Q: What is the starting design, and how does it sit on its target?

A: It is a nanobody against a DUF3892 domain-containing protein from Chloroflexota. All structures and outcomes here are computed predictions, unverified by experiment.

Target: MGTKKLDGLVEAVRYGPDGDIVAVRMYERRGPTYSDSKIISREELVKRLKKGQTIVAGERKMYLASTFQVRFPIRLAGEKGREKLVTTQETPPPHDQLDGVPVF

Starting nanobody: QVQLQESGGGLVQPGGSLRLSCAASGSISSRDYVGWYRQAPGKQREPVAISLSEDLTVYAEPVKGRFTISRDNAQNKVYLQMNSLKPEDTAVYYCWLFRRRITSDSWGQGTQVTVSS

Co-folded model of the target and the binder:
Amino acid sequence: MGTKKLDGLVEAVRYGPDGDIVAVRMYERRGPTYSDSKIISREELVKRLKKGQTIVAGERKMYLASTFQVRFPIRLAGEKGREKLVTTQETPPPHDQLDGVPVF
Amino acid sequence: QVQLQESGGGLVQPGGSLRLSCAASGSISSRDYVGWYRQAPGKQREPVAISLSEDLTVYAEPVKGRFTISRDNAQNKVYLQMNSLKPEDTAVYYCWLFRRRITSDSWGQGTQVTVSS
């Protein structure tokens, strides 16, 4: 069972005082279209990734069509039970780290 | 753990082409991410091209339009076609497999690509 479409696109991230993500702002796939952006908690993002959803970092193009520029996957990495949210880092960082994603 | 072995690196002139291959010792799931990273001397290993699925790929900006990642499911191989090579593409290229179900990375040993006149 593979996915041929993005399930979600994260455009911005908020980090908490301990350095881990508390929320992201992302677009979600609704069948053939995508929602307006929504704030999604860390817990919900992790749940979706563990269900196998394909979620990427990227940005919405502001012209005519709702066109996205996909930059990199968002994934859980590191020791099971202590995974961190990352993009392309070779080594899991000590805290969540989405390189290149704007902070809000 | 799946073992990865790259091949196809070498010395090539600017403007030339190379095709890298990566052989996996086991099956690659459609849910898994596969890709290529590179590391130039004194630099951090950086992503080059990542296949999120058979129909969805992402590329680093410096290589867009010049590099193409592909896979051959029948042979458990991943490829990187590199065209219009530039001296700044000189690096060790690493095959990468991320098995999403178990959150496990696998890396090859790397293959050297050198672009010089």

Numbering is sequential along each chain, not by an antibody scheme. The binder's Y33 in CDR1 and I50 and L52 in CDR2 gather around target P73. In CDR3, W96 and F98 lie against target R75, which forms a salt bridge with binder D105. The framework's Y37, R45, P47 and W107 meet target F72, T88 and E90.

Q: How would Y33L change the binder's interaction with the target?

A: It is predicted to weaken it. Leucine still meets target P73, but binder P47 and V58 lose target F72. The broad tyrosine ring may help seat this whole face.

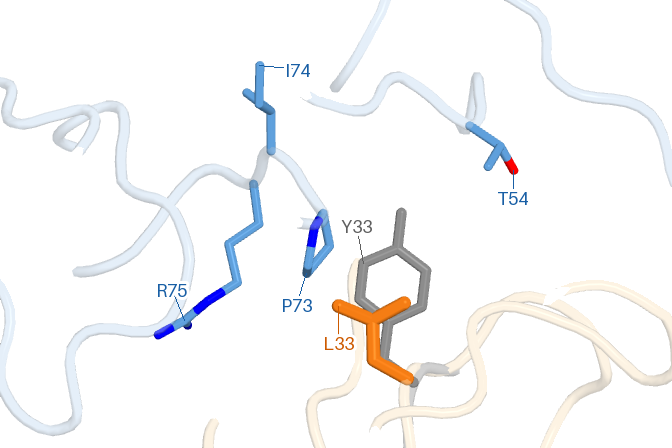
Y33L near target P73 and R75, with the old side chain gray, the new one orange and target residues blue. Dashes in these pictures mark polar contacts in a single prediction; the text goes by what most predictions agree on, which may be fewer bonds.

Q: Say we engineered F98L into the binder. Gain, loss, or no real change?

A: A large predicted loss, with no reliable binding pose. Phenylalanine offers target R75 a flat aromatic face, which suits arginine's charged end and which leucine cannot supply.

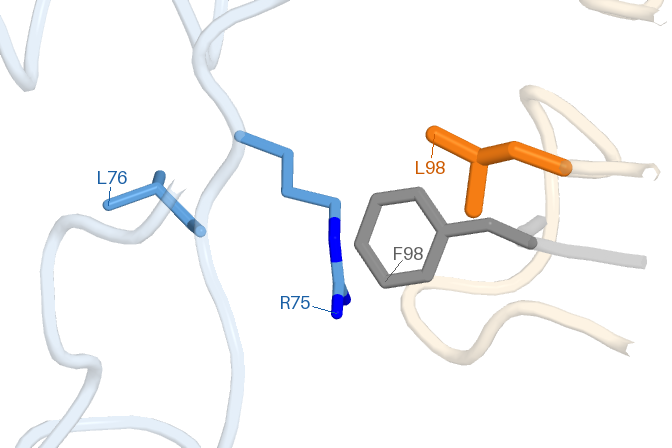
F98L beside target R75 and L76.

Q: Would F98N with R100M help or hurt?

A: Hurt badly, in the prediction, leaving no dependable pose. The pair removes both the ring against target R75 and the arginine that hydrogen-bonds to the backbone of target G52 and Q53. Either could be responsible.

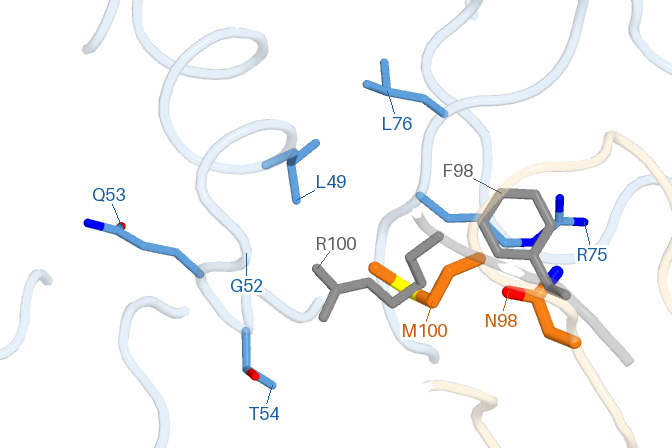
F98N and R100M near target G52, Q53, R75 and L76.

Q: If we swap in F98W, does the binder hold on any differently?

A: Yes, it is predicted to hold on better. Tryptophan keeps target R75, reaches L76 and hydrogen-bonds to its backbone, so a ring with a donor seems to suit this spot. Binder T103 also gains a backbone hydrogen bond with target G78, though contacts with target F72 are lost. This becomes the best design so far.

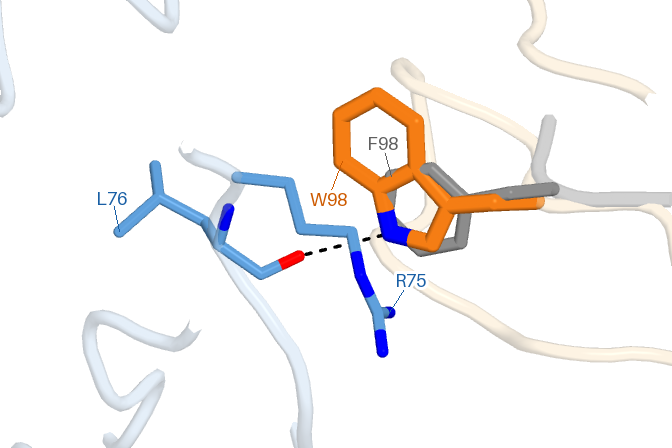
F98W beside target R75 and L76.

Q: How would R31Q with D55Q change the interaction?

A: It would be expected to weaken it. Position 31 in CDR1 only grazes the target either way. In CDR2, D55 hydrogen-bonds to the backbone of target T3 and K4, and glutamine loses those bonds. That is the likelier cause, though neither edit is tried alone.

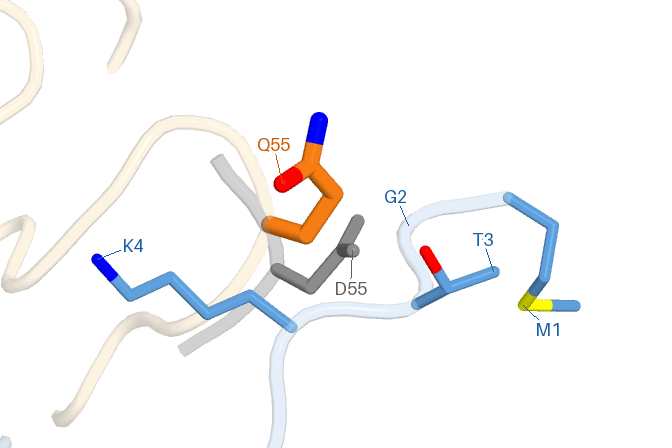
D55Q beside target T3 and K4.

Q: Say we engineered T103V into CDR3. Gain or loss?

A: A predicted loss. Threonine touches target L76 and E83 and bonds to G78 through both backbone and side chain. Valine, lacking the hydroxyl, rests against L76 and A77 but keeps neither bond, which probably accounts for the drop.

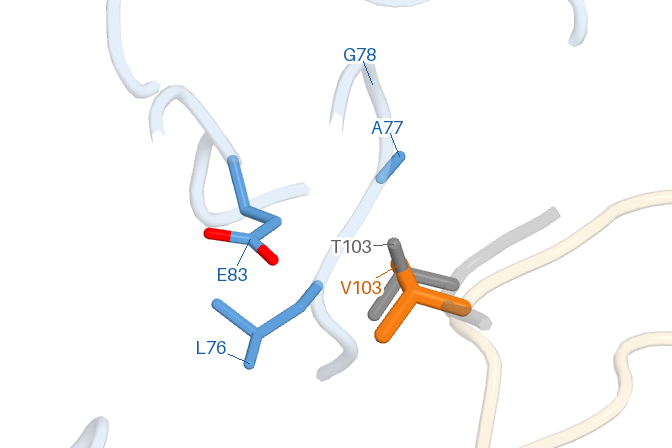
T103V among target L76, A77, G78 and E83.

Q: Would S29Y with W98Y help or hurt?

A: Help, according to the prediction. Tyrosine 98 keeps target R75 and the bond to L76's backbone. Binder P47, I50 and V58 now all meet target F72, while T103 lets go of target G78. Position 29 in CDR1 makes no lasting contact before or after, but the credit cannot be divided. Both edits join the best design so far.

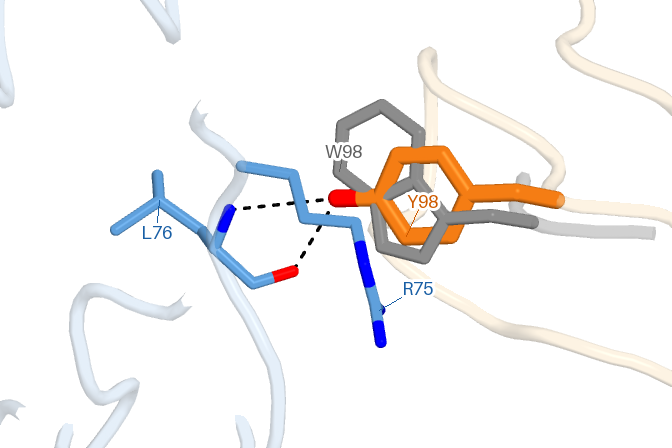
W98Y beside target R75 and L76.

Q: If we swap in Y98D and D105G, does the hold change?

A: Yes, the modelled hold is far weaker. Aspartate 98 forms a salt bridge with target R75 but loses the L76 bond, while position 105, only lightly engaged here, loses its charge. The binder shifts, pulling its Y37 off target T88 and its R45 off target E90. The new salt bridge apparently cannot cover the losses.

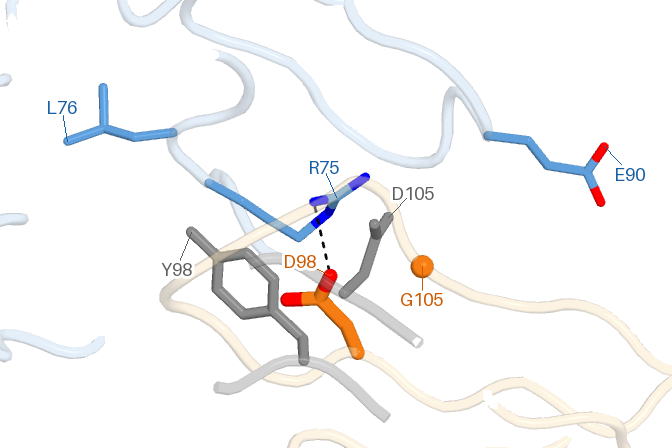
Y98D and D105G near target R75, L76 and E90.

Q: How would Y59D with Y98N change the interaction?

A: It is predicted to weaken it greatly, with no trustworthy pose. Y59 in CDR2 only brushes target F72. Losing the ring at 98, against target R75, is the stronger suspect, though the effects are not separated.

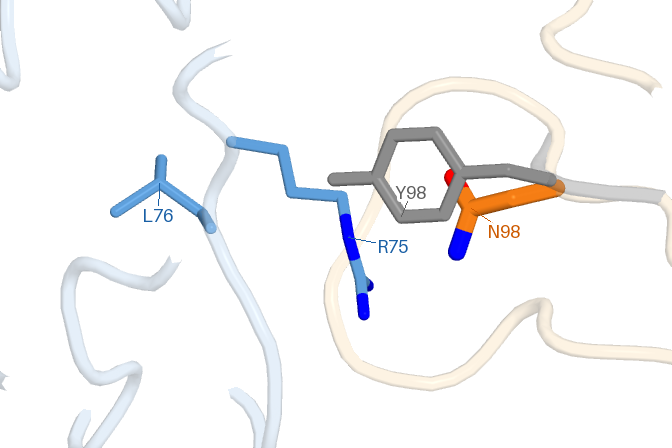
Y98N laid onto the earlier design's pose, beside target R75 and L76.

Q: Say we engineered T103Q into the binder. Gain, loss, or no real change?

A: No real change is predicted. Glutamine leans on target L76 just as threonine now does, and its amide finds no steady partner. The best design so far keeps threonine.

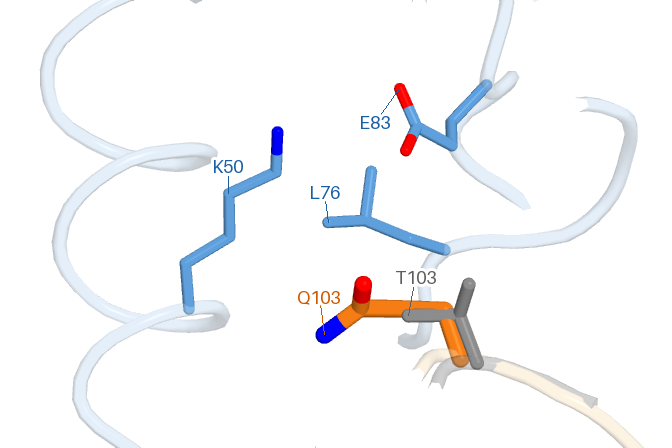
T103Q near target K50, L76 and E83.

Q: Would T103V help or hurt in this background?

A: Help, the prediction says. Valine adds target A77 to the L76 contact. Elsewhere, binder D55 gains a salt bridge with target K5, and R100 loses a hydrogen bond to target T54. Unlike in the earlier step, threonine has no G78 bonds to give up, which plausibly explains the reversal. V103 enters the best design so far.

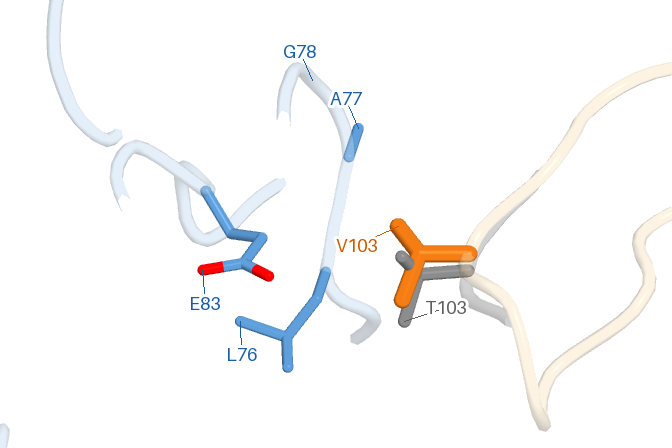
T103V among target L76, A77, G78 and E83.

Q: If we swap in L52Y and Y98L, does the binder hold on differently?

A: Yes, it is predicted to lose much of its hold, and no convincing pose emerges. The pair puts a bulky ring where leucine fits against target T54 and P73, and removes the ring beside target R75. Both may contribute.

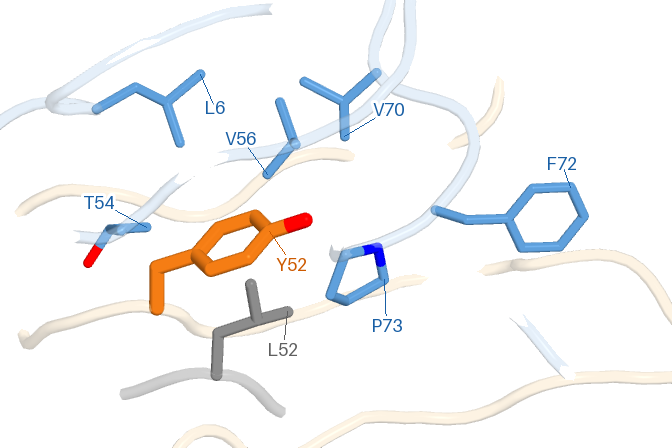
L52Y near target T54, V56, V70, F72 and P73.

Q: How would L52F alone change the interaction?

A: It would weaken predicted binding sharply. Phenylalanine keeps target P73 and trades T54 for V56, V70 and F72. But binder I50 and V58 lose F72, and D55 loses its salt bridge. The larger side chain seems to displace its neighbours.

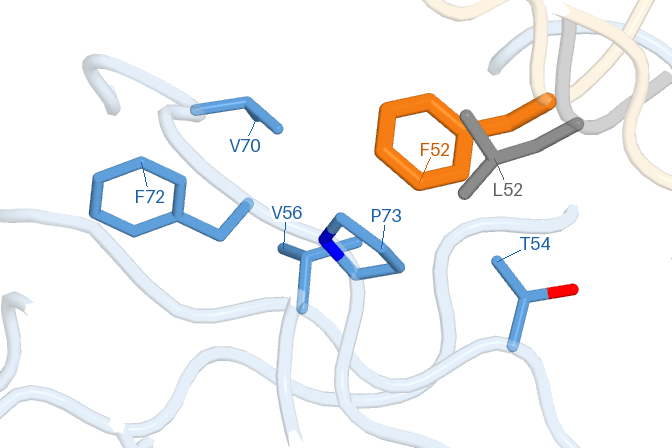
L52F among target T54, V56, V70, F72 and P73.

Q: Say we engineered in Y33W and Y98L. Gain or loss?

A: A large computed loss. Tryptophan spreads across target P73, I74 and R75, but binder I50 loses target F72 and P73. Leucine 98 touches R75 without bonding to L76. Since leucine there already fares badly alone, tryptophan's own effect remains unclear.

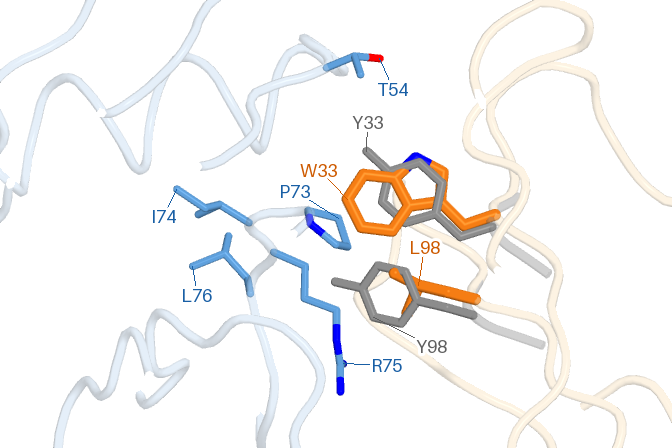
Y33W and Y98L near target P73, I74, R75 and L76.

Q: Would Y33I with W96N help or hurt?

A: Hurt severely, as modelled. Isoleucine keeps target P73, but asparagine scarcely reaches the R75 that tryptophan lay against. Binder Y37 loses its bond to target T88, and I50 and V58 lose target F72. Either lost ring could matter.

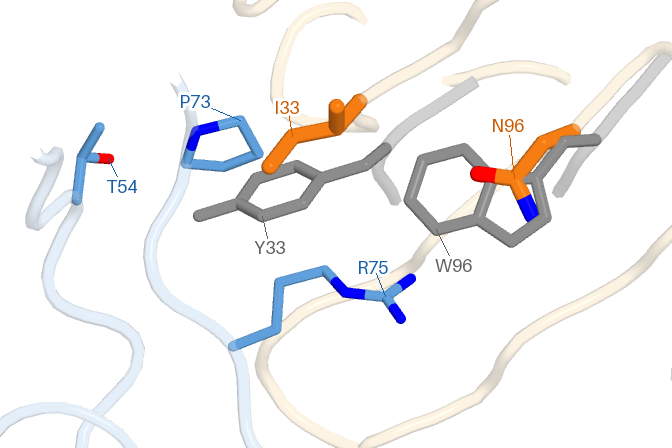
Y33I and W96N near target P73 and R75.

Q: If we swap in Y33N alone, does the hold change?

A: Yes, the predicted hold is much weaker, and the pose becomes unreliable. A small polar amide is probably a poor cover for the nonpolar ring of target P73.

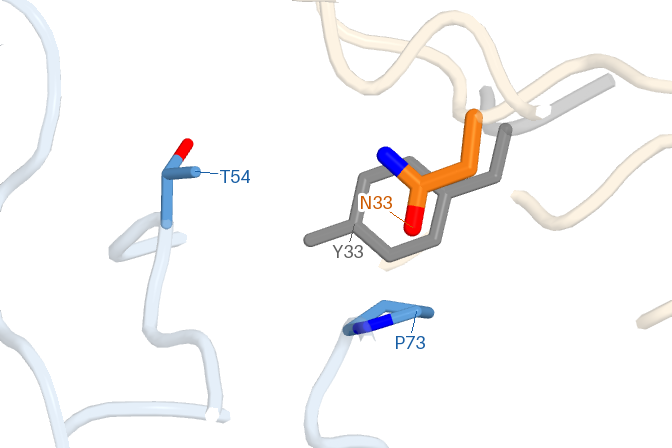
Y33N beside target T54 and P73.

Q: How would I50H change the interaction?

A: It is expected to weaken it greatly. Isoleucine spans target F72 and P73, whereas histidine keeps only P73. Binder V58 also loses F72, and Y37 its bond to target T88. This greasy patch seems to prefer isoleucine to a polar ring.

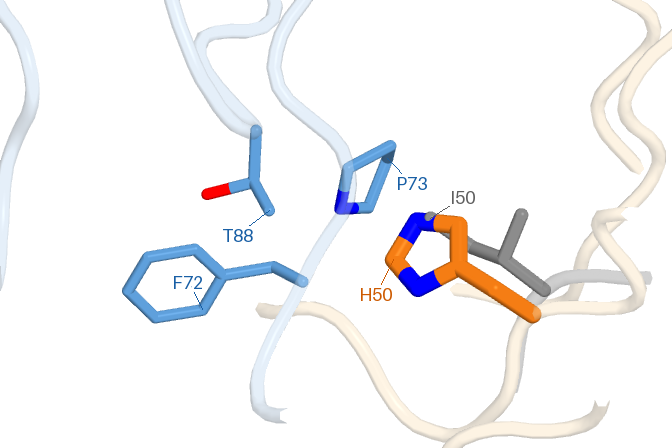
I50H near target F72, P73 and T88.

Q: Which design comes out best overall?

A: The one carrying S29Y, F98Y and T103V, predicted to bind far better than the start, with a confidently modelled interface.

Final nanobody: QVQLQESGGGLVQPGGSLRLSCAASGSIYSRDYVGWYRQAPGKQREPVAISLSEDLTVYAEPVKGRFTISRDNAQNKVYLQMNSLKPEDTAVYYCWLYRRRIVSDSWGQGTQVTVSS

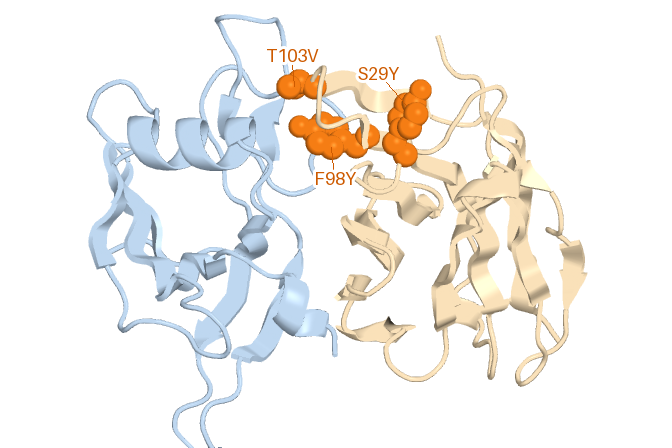
The final complex, target pale blue and binder pale orange, with side chains that differ from the start as orange spheres.

Q: What does this target want from a binder?

A: The predictions favor covering the target's stretch from F72 to A77. Binder position 98 wants an aromatic ring against R75, ideally one that can hydrogen-bond to L76's backbone, with W96 and D105 alongside. Target F72 and P73 favor the binder's Y33, I50 and L52. At 103, valine suits target L76 and A77, unless it replaces a threonine bonded to G78.

Around that core, the best design keeps binder Y37 on target T88, R45 and W107 on target E90, D55 near the target's N-terminus, and R100 on the backbone of target G52 and Q53, though none of these is edited alone.

The predictions argue against nonaromatic residues at 98, smaller ones at 33, a polar ring at 50 and extra bulk at 52, even when an edit adds contacts of its own.